# Reviewing an antibody Fv against a helix-turn-helix protein

The target was a helix-turn-helix domain-containing protein from Alphaproteobacteria: MPKPPESDDEDANRRATAARSGSPFLSSKEAAFYLGLKPHTLIHMRMRGVGPRYRRHGRHIFYHIDDLDAWSEGRRS

The starting antibody Fv was: VH: QVQLVQSGAEVKKPGASVKVSCKASGYTFTESTMNWVRQAPGQGLEWMGEIYLGDGNPYYDEKFQGRVTMTRDTSISTAYMELSRLRSDDTAVYYCARLILVGDIIELYWGQGTTVTVSS VL: DIQMTQSPSFLSASVGDRVTITCRASQSSKSYLAWYQQKPEKAPKRLIYKDSILDSGVPSRFSGSGSGTEFTLTISSLQPEDFATYYCQQLGAETATFGQGTKLEIK

The predicted pose of the binder on its target:
């Protein structure tokens, strides 16, 4: 059963919390929630070669919040 | 070398279901997506959906939502597409197509196709 | 929900000709285009992905261009083996829509 989308208040709260932690990096799941996407959508986008820039460190995928914001504003090419 | 081998041709009656298999080899099974694409006789290509083989989560095209199920079995490196409540216009060749991300290169491999005929 | 319209649906050309096939998306999106060649009774073969990146083993006479809602595949000097049907495909976050195809016949 798919999760309902986060409310605007929940999204804003997560964003503020991430900024306060002092880390601009989000996990794949956190990045999906930040963008208002289903949790698994970023995996599919990576395999297709679409979506925000990501960083690989070992076996882990991270998204920098600036790269998520850039992609959200429609700058792809 | 990456290979995709699909199950054999099927003949079905309207109202039945069909399940096509796609056995993958030559790369880590769970680190790719499997796409399903069909082509009716004399017609164009039609994307049906995809499944990430690592977690088994699918995306389906709206046209097939409610009739298609995509699954996989990691123990035998096989993906499946099942289409239910078949109609005569589901007669087509069904392809599996595997996307593999290797560095910055997105590799694409096709199965040989499975002919499904739906007739009374 | 993206619709892709290819033009022309049918094209007849001579060996050596420059050929252009166009795909138009119903709306602009954060997506990329791929181009495929399909010969009778064969699986499609991808030529180009991410708008303009040539797939491995694809001759350099094939090129892709465009952005937004309009995209083109160009064959700079048509060869006899280029007789085929060509498809575009839009790939977005949750979509992967094919155009209806262009049949290229060699004179």
């Amino acid at each position: 059963m798919p999760k309902p989308p986060e409310s605007d208040d929940e999204d804003a709260n997560r964003r503020a919390t991430a900024a306060r932690s002092g880390s601009p990096f989000l996990s794949s799941k956190e990045a999906a929630f930040y963008l208002g996407l289903k949790p698994h959508t970023l995996i599919h986008m990576r395999m297709r070669g679409v979506g925000p820039r990501y960083r690989r460190h070992g076996r882990h995928i991270f998204y920098h919040i600036d790269d998520l914001d850039a992609w959200s504003e429609g700058r792809r090419s | 070398q990456v290979q995709l081998v699909q199950s054999g041709a099927e003949v079905k009656k309207p109202g039945a279901s069909v399940k096509v298999s796609c056995k993958a080899s030559g790369y880590t099974f769970t680190e790719s997506t499997m796409n399903w694409v069909r082509q009716a006789p004399g017609q164009g290509l039609e994307w049906m959906g995809e499944i990430y083989l690592g977690d088994g989560n699918p995306y389906y095209d709206e046209k097939f939502q409610g009739r298609v199920t995509m699954t996989r079995d990691t123990s035998i490196s096989t993906a499946y597409m099942e289409l239910s409540r078949l109609r005569s216009d589901d007669t087509a060749v069904y392809y599996c197509a595997r996307l593999i991300l290797v560095g910055d290169i997105i590799e694409l491999y096709w199965g040989q196709g499975t002919t499904v005929t739906v007739s009374s | 929900d993206i619709q892709m319209t290819q033009s022309p649906s049918f094209l007849s050309a001579s060996v050596g000709d420059r050929v252009t096939i166009t795909c138009r998306a119903s709306q602009s999106s954060k997506s990329y285009l791929a181009w495929y060649q399909q010969k009778p009774e064969k699986a499609p073969k991808r030529l180009i992905y991410k708008d303009s990146i040539l797939d491995s083993g694809v001759p350099s006479r094939f090129s892709g261009s465009g952005s937004g809602t309009e995209f083109t595949l160009t064959i700079s000097s048509l060869q006899p083996e280029d007789f085929a049907t060509y498809y575009c495909q839009q790939l977005g976050a949750e979509t992967a829509t094919f155009g209806q195809g262009t049949k290229l016949e060699i004179k």

The site centred on the target helix running from H40 to R48. The heavy chain met H40, T41, I43, H44 and M47, the light chain reached M45, the G49–V50 loop and the region around W71, and both converged on R48.

All structures and binding changes were computed from models of the interface, not measured. Numbering runs sequentially along each chain instead of following an antibody scheme.

## Round 1: heavy-chain E50I with light-chain S31T and G92V

Heavy-chain E50 hydrogen-bonded to target H44 and formed a salt bridge with R48. Light-chain G92 made a backbone hydrogen bond to the same arginine, while S31 had no stable partner. The variant's predicted engagement with the target faded sharply.

No reliable pose emerged. Isoleucine cannot replace glutamate's charge or hydrogen bonding, a plausible cause, although the other swaps may have contributed.

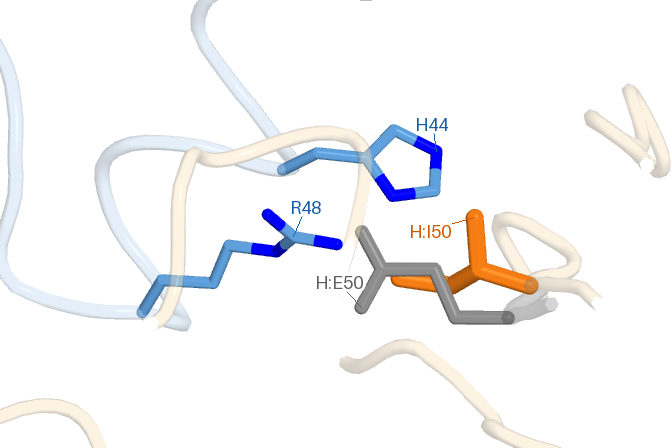
Heavy-chain E50I is overlaid on the earlier pose, with the old side chain gray, the new one orange, and target H44 and R48 blue. In every panel, a dashed line is a polar contact in that particular model; the description keeps to bonds found in a majority of the models.

## Round 2: light-chain A93P

Light-chain A93, in CDR-L3, rested against target M45. In the A93P variant, predicted recognition was intact but no better, and the swap was left behind.

Proline kept M45 and also reached W71, an added contact that brought no evident benefit.

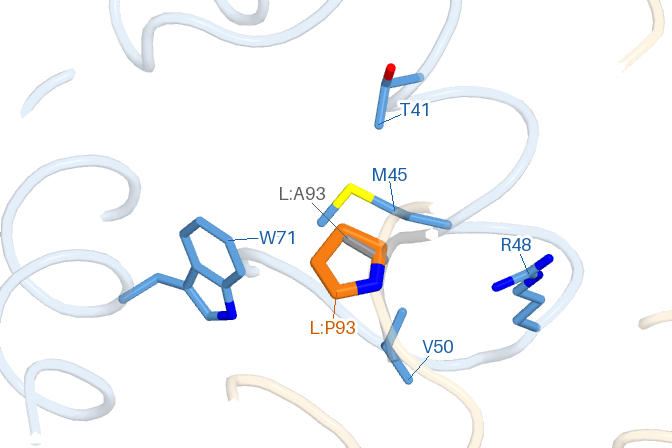
Light-chain A93P is shown with target M45, R48 and W71.

## Round 3: light-chain G92K

Light-chain G92 held target R48 through a backbone hydrogen bond. Against the best design so far, G92K lost on predicted affinity.

That bond survived and heavy-chain Y59 gained one to target H40, so the contacts did not explain the loss. The loop may have needed glycine's small size or backbone freedom.

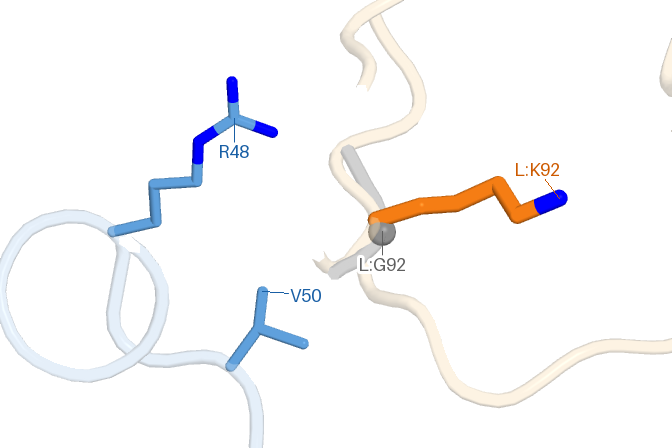
Light-chain G92K appears beside target R48 and V50.

## Round 4: heavy-chain N57S with light-chain A93G and A96P

Heavy-chain N57 lay against target H40 and made a backbone hydrogen bond to H44. Light-chain A93 touched target M45, and light-chain A96 grazed R48. With these swaps, the antibody was expected to bind far worse.

The complex could not be modelled confidently. Adding both a flexible glycine and a rigid proline may have reshaped CDR-L3, but no swap was isolated.

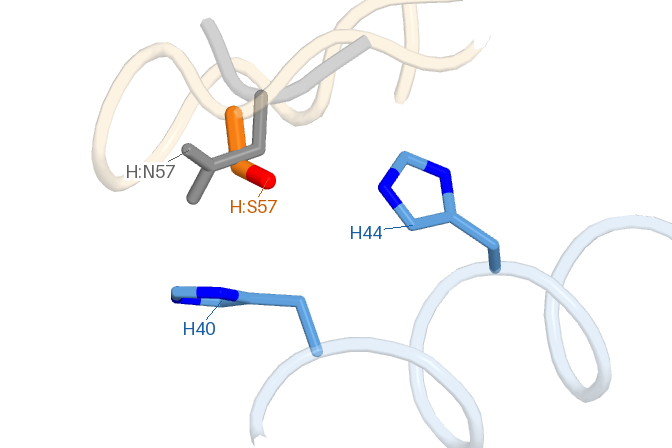
Heavy-chain N57S is shown with target H40 and H44.

## Round 5: heavy-chain D55H

Heavy-chain D55, in CDR-H2, only brushed target H40 and I43. The D55H variant's predicted engagement remained steady, and aspartate stayed.

Histidine kept just a faint contact with H40, suggesting that the negative charge mattered little in this design.

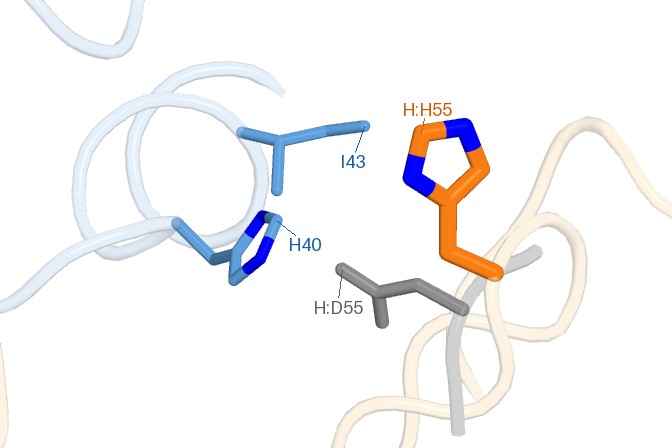
Heavy-chain D55H appears with target H40 and I43.

## Round 6: heavy-chain Y59T

Heavy-chain Y59 lay across target H40, T41 and H44 and hydrogen-bonded to T41. In the Y59T variant, modelled recognition was about the same, so tyrosine was retained.

Threonine hydrogen-bonded to H44, and light-chain E94 gained contact with target T41. Together these may have compensated for the missing ring.

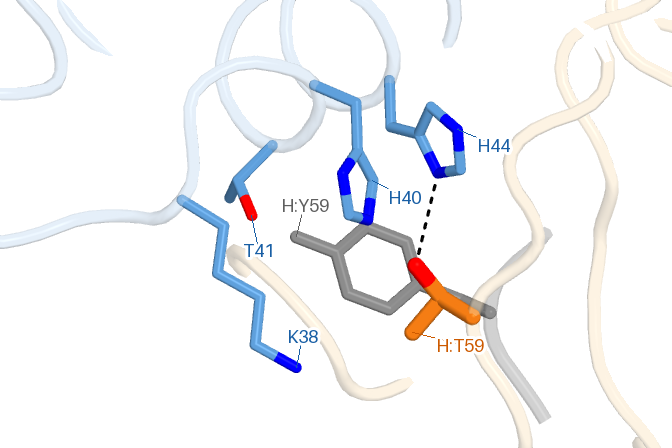
Heavy-chain Y59T is shown with target K38, H40, T41 and H44.

## Round 7: heavy-chain L101M

Heavy-chain L101, in CDR-H3, lightly touched target R46, M47 and Y54. Against the best design so far, L101M lost on computed affinity.

Methionine skimmed R46, M47 and G49. Such faint contacts explained little, though branched leucine may have fitted better than a more flexible chain.

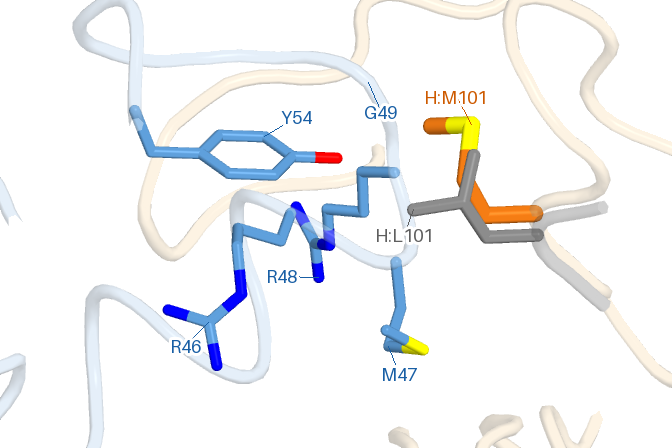
Heavy-chain L101M appears among target R46, M47, G49 and Y54.

## Round 8: heavy-chain Y52H with light-chain S31E and A96W

Heavy-chain Y52 leaned on target I43. Light-chain S31 had no consistent contact, and A96 just reached target R48. Once these swaps were made, the antibody was predicted to bind far worse.

No dependable pose was found. A smaller, more polar ring against I43, the added charge or a tryptophan crowding R48 could each have been responsible.

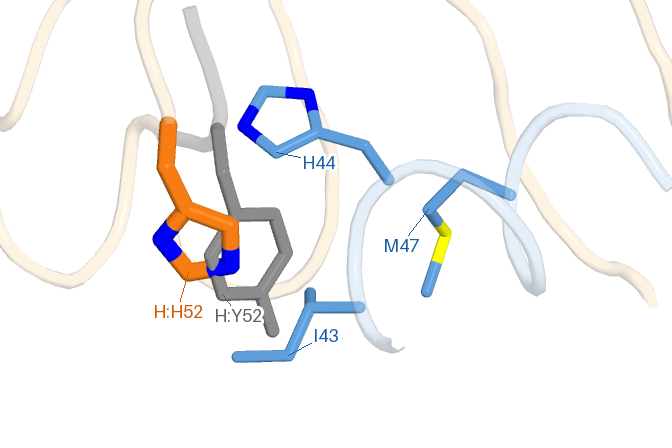
Heavy-chain Y52H is overlaid on the earlier pose beside target I43, H44 and M47.

## Round 9: heavy-chain L101G

This swap removed the heavy-chain leucine side chain that grazed target R46, M47 and Y54. The variant's modelled engagement faded.

Glycine retained only a glancing contact with M47. Since methionine had also scored a loss, leucine's particular shape may have supported the loop or its fit to the target.

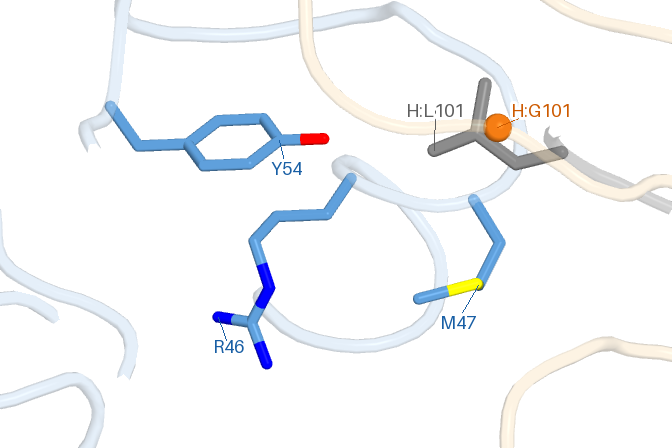
Heavy-chain L101G is shown with target R46, M47 and Y54.

## Round 10: light-chain K30Y, S31Q and A96W

Light-chain K30, in CDR-L1, lay against target W71, S72 and G74. Light-chain S31 lacked a steady partner, and A96 brushed target R48. Predicted recognition was much poorer in this variant.

Its placement on the target was uncertain. A96W had now appeared in two large losses, hinting that bulk near R48 was unwelcome, but it was never tested alone.

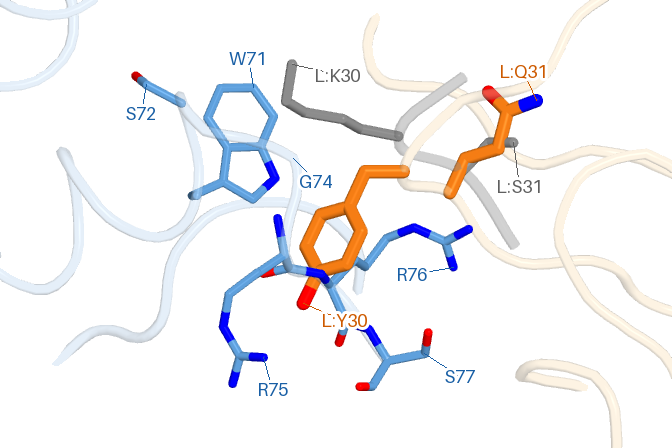
Light-chain K30Y and S31Q are overlaid on the earlier pose near target W71, S72 and G74 to S77.

## Round 11: heavy-chain T33L

Heavy-chain T33, in CDR-H1, sat against target M47. Compared with the best design so far, still the starting Fv, T33L won on predicted affinity and was carried forward.

Leucine kept M47 and also reached H44. The longer, nonpolar side chain probably filled the space between the methionine and the histidine ring more completely.

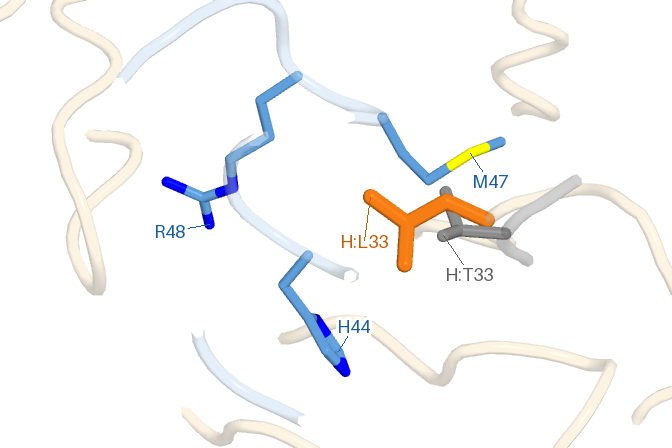
Heavy-chain T33L appears with target H44, M47 and R48.

## Round 12: heavy-chain N57S

In the T33L design, heavy-chain N57 still touched target H40 and made its backbone hydrogen bond to H44. With N57S, the antibody was expected to bind about equally well, and the best design so far stood.

Serine preserved these contacts and added a hydrogen bond to H44. Heavy-chain D55 gained a hydrogen bond to target H40 while heavy-chain Y59 lost its packing there, possibly an even trade. This tolerance pointed toward the light-chain swaps as the trouble in round 4.

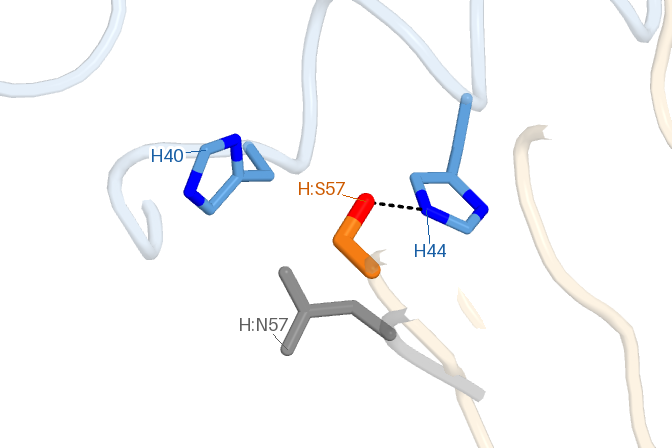
Heavy-chain N57S is drawn beside target H40 and H44.

## Round 13: heavy-chain N57S and I106A with light-chain K30I

Heavy-chain N57 contacted target H40 and H44, and heavy-chain I106 skimmed M47, R48 and G49. Light-chain K30 now rested on target W71 and R75. Predicted engagement remained steady, and the combination was not adopted.

The serine and heavy-chain D55 bonded as in round 12, and alanine's contacts stayed faint. Heavy-chain Y59 and L99 gained packing against target K38 and R48, respectively. However, light-chain I30 found no stable partner and Y32 lost target G49, so gains and losses may have cancelled.

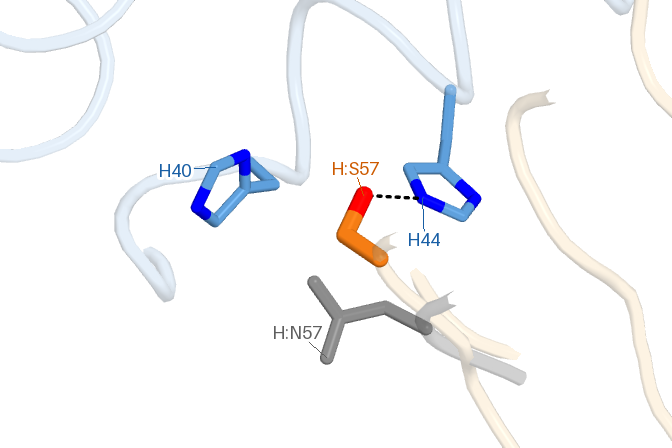
Heavy-chain N57S appears with target H40 and H44.

## Round 14: heavy-chain N57S and I106A with light-chain S29V

Heavy-chain N57 again started against target H40 and H44, with heavy-chain I106 grazing M47 to G49. Light-chain S29 had no regular contact. In this variant, predicted recognition was better, and all three swaps joined T33L.

The hydrogen bonds from serine and heavy-chain D55 returned, and heavy-chain A106 settled against target R48. Heavy-chain Y59 gained target K38 and a bond to the H40 backbone. Heavy-chain L101 lost packing against target M47, as did light-chain Y32 and K50 against G49.

Light-chain V29 made no steady contact. The difference from round 13 could reflect valine shaping CDR-L1, the retention of light-chain K30, or both, so no single swap earned the credit.

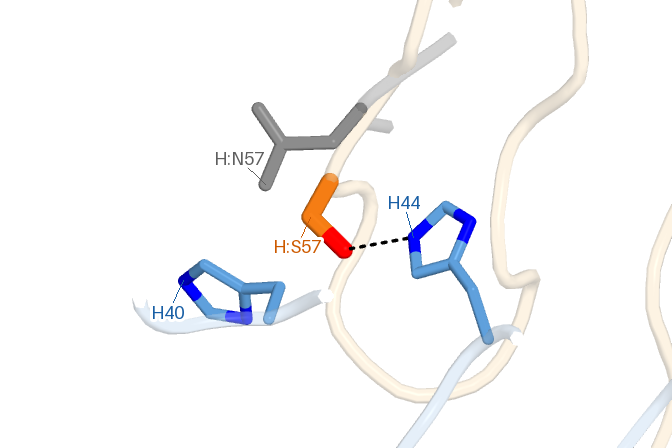
Heavy-chain N57S is shown next to target H40 and H44.

## Round 15: heavy-chain L101E

In the updated design, heavy-chain L101 brushed target R46, M47, G49 and Y54. Against the best design so far, L101E lost heavily on predicted affinity.

Glutamate grazed R46 and M47 without forming a salt bridge. Heavy-chain A106 lost target R48 and light-chain K30 lost W71, although CDR-L3 regained contacts with R48 and M45. Losing leucine's shape probably hurt again, perhaps compounded by an unpaired charge.

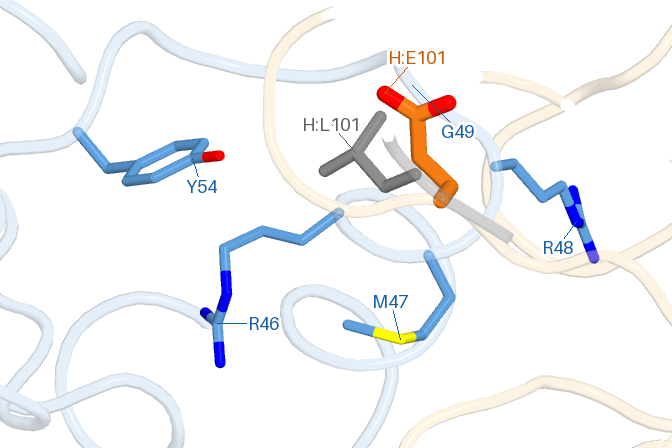
Heavy-chain L101E appears among target R46, M47, G49 and Y54.

## Round 16: light-chain Y32L

Light-chain Y32 pressed against target V50 and hydrogen-bonded to W71 and the G51 backbone. With Y32L, the antibody was expected to bind far worse.

Leucine touched G49 and V50 but had no hydroxyl to supply those bonds. Among other shifts, heavy-chain A106 and light-chain Y49 lost target R48, while CDR-L3 gained contacts. Tyrosine's combination of ring and polar tip probably anchored this side of the interface.

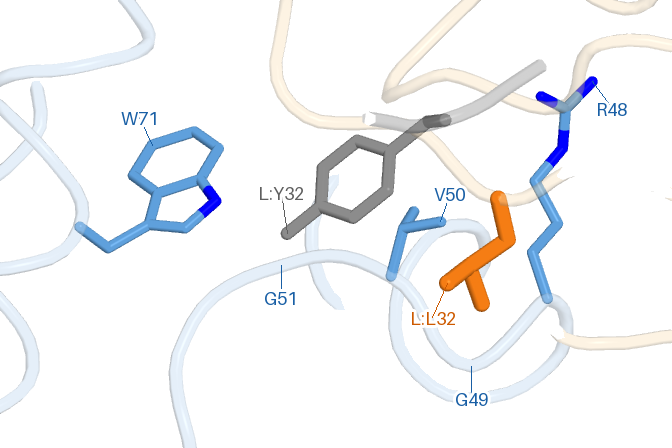
Light-chain Y32L is shown with target G49, V50, G51 and W71.

## Round 17: heavy-chain Y52K

Heavy-chain Y52 by now covered target I43, H44 and M47. The Y52K variant's computed engagement fell steeply.

No trustworthy pose remained to inspect. A thin, charged lysine was presumably a poor substitute for a broad aromatic ring on this largely hydrophobic patch.

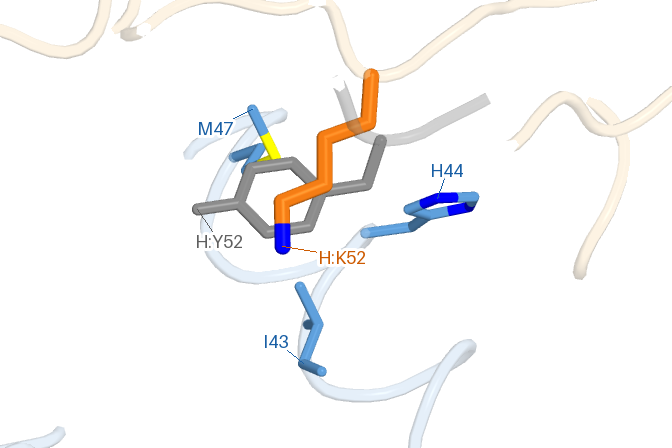
Heavy-chain Y52K appears with target I43, H44 and M47.

## Round 18: light-chain A96T

Light-chain A96 made only marginal contact with target R48. In the A96T variant, predicted recognition was essentially unchanged, and alanine stayed.

Threonine had no steady partner. Heavy-chain L33 and light-chain G92 gained contacts with target R48, and light-chain A93 with M45, possibly offsetting contacts that CDR-L1 lost with W71 and G51.

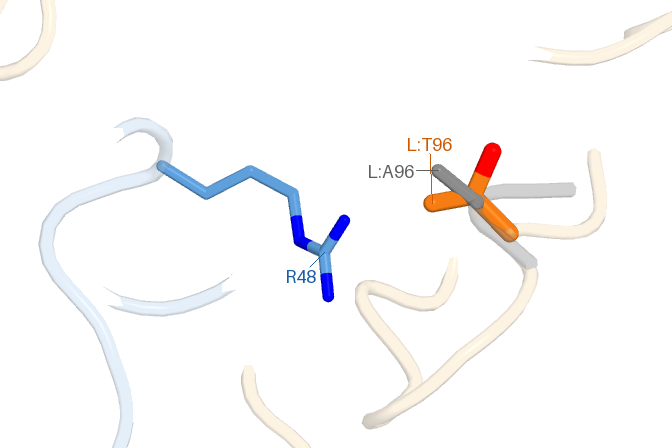
Light-chain A96T is shown beside target R48.

## Heavy-chain T33L, N57S and I106A with light-chain S29V

The best design overall came from round 14: VH: QVQLVQSGAEVKKPGASVKVSCKASGYTFTESLMNWVRQAPGQGLEWMGEIYLGDGSPYYDEKFQGRVTMTRDTSISTAYMELSRLRSDDTAVYYCARLILVGDIAELYWGQGTTVTVSS VL: DIQMTQSPSFLSASVGDRVTITCRASQSVKSYLAWYQQKPEKAPKRLIYKDSILDSGVPSRFSGSGSGTEFTLTISSLQPEDFATYYCQQLGAETATFGQGTKLEIK

It was predicted to bind far better than the starting Fv, with moderate confidence in the modelled interface.

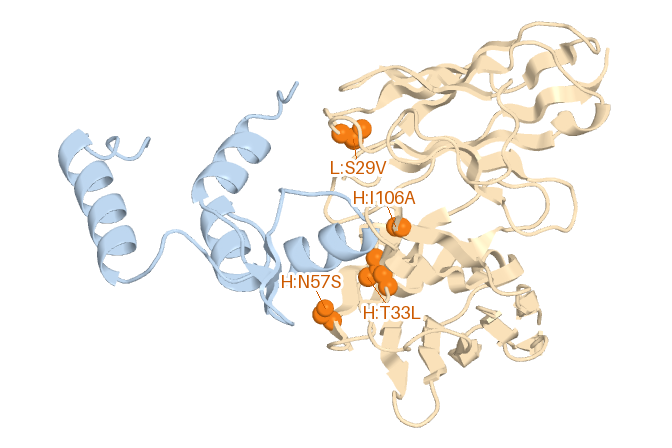
The final complex shows the target in pale blue and the antibody in pale orange, with side chains changed from the start as orange spheres.

## What this target wants from a binder

On the target's I43, H44 and M47 face, the predictions favored broad, nonpolar coverage from heavy-chain Y52 and L33. T33L was the only swap that helped alone. Toward target H40 they allowed more variety, tolerating single swaps at heavy-chain 55, 57 and 59.

Target R48 sat between the chains, with a salt bridge from heavy-chain E50, packing from heavy-chain L99 and A106, and backbone hydrogen bonds from CDR-L3. The models supported keeping that acid, although it was never changed alone, along with glycine at light-chain 92 and a small residue at light-chain 96.

Around target V50, G51 and W71, the predictions favored a ring able to hydrogen-bond, supplied by light-chain Y32. They also preferred leucine at heavy-chain 101 to every replacement tried, despite its faint contacts.

The changes to avoid, on these predictions, were lysine at heavy-chain 52 or light-chain 92, glutamate at heavy-chain 101, leucine at light-chain 32 and, less certainly, tryptophan or proline at light-chain 96.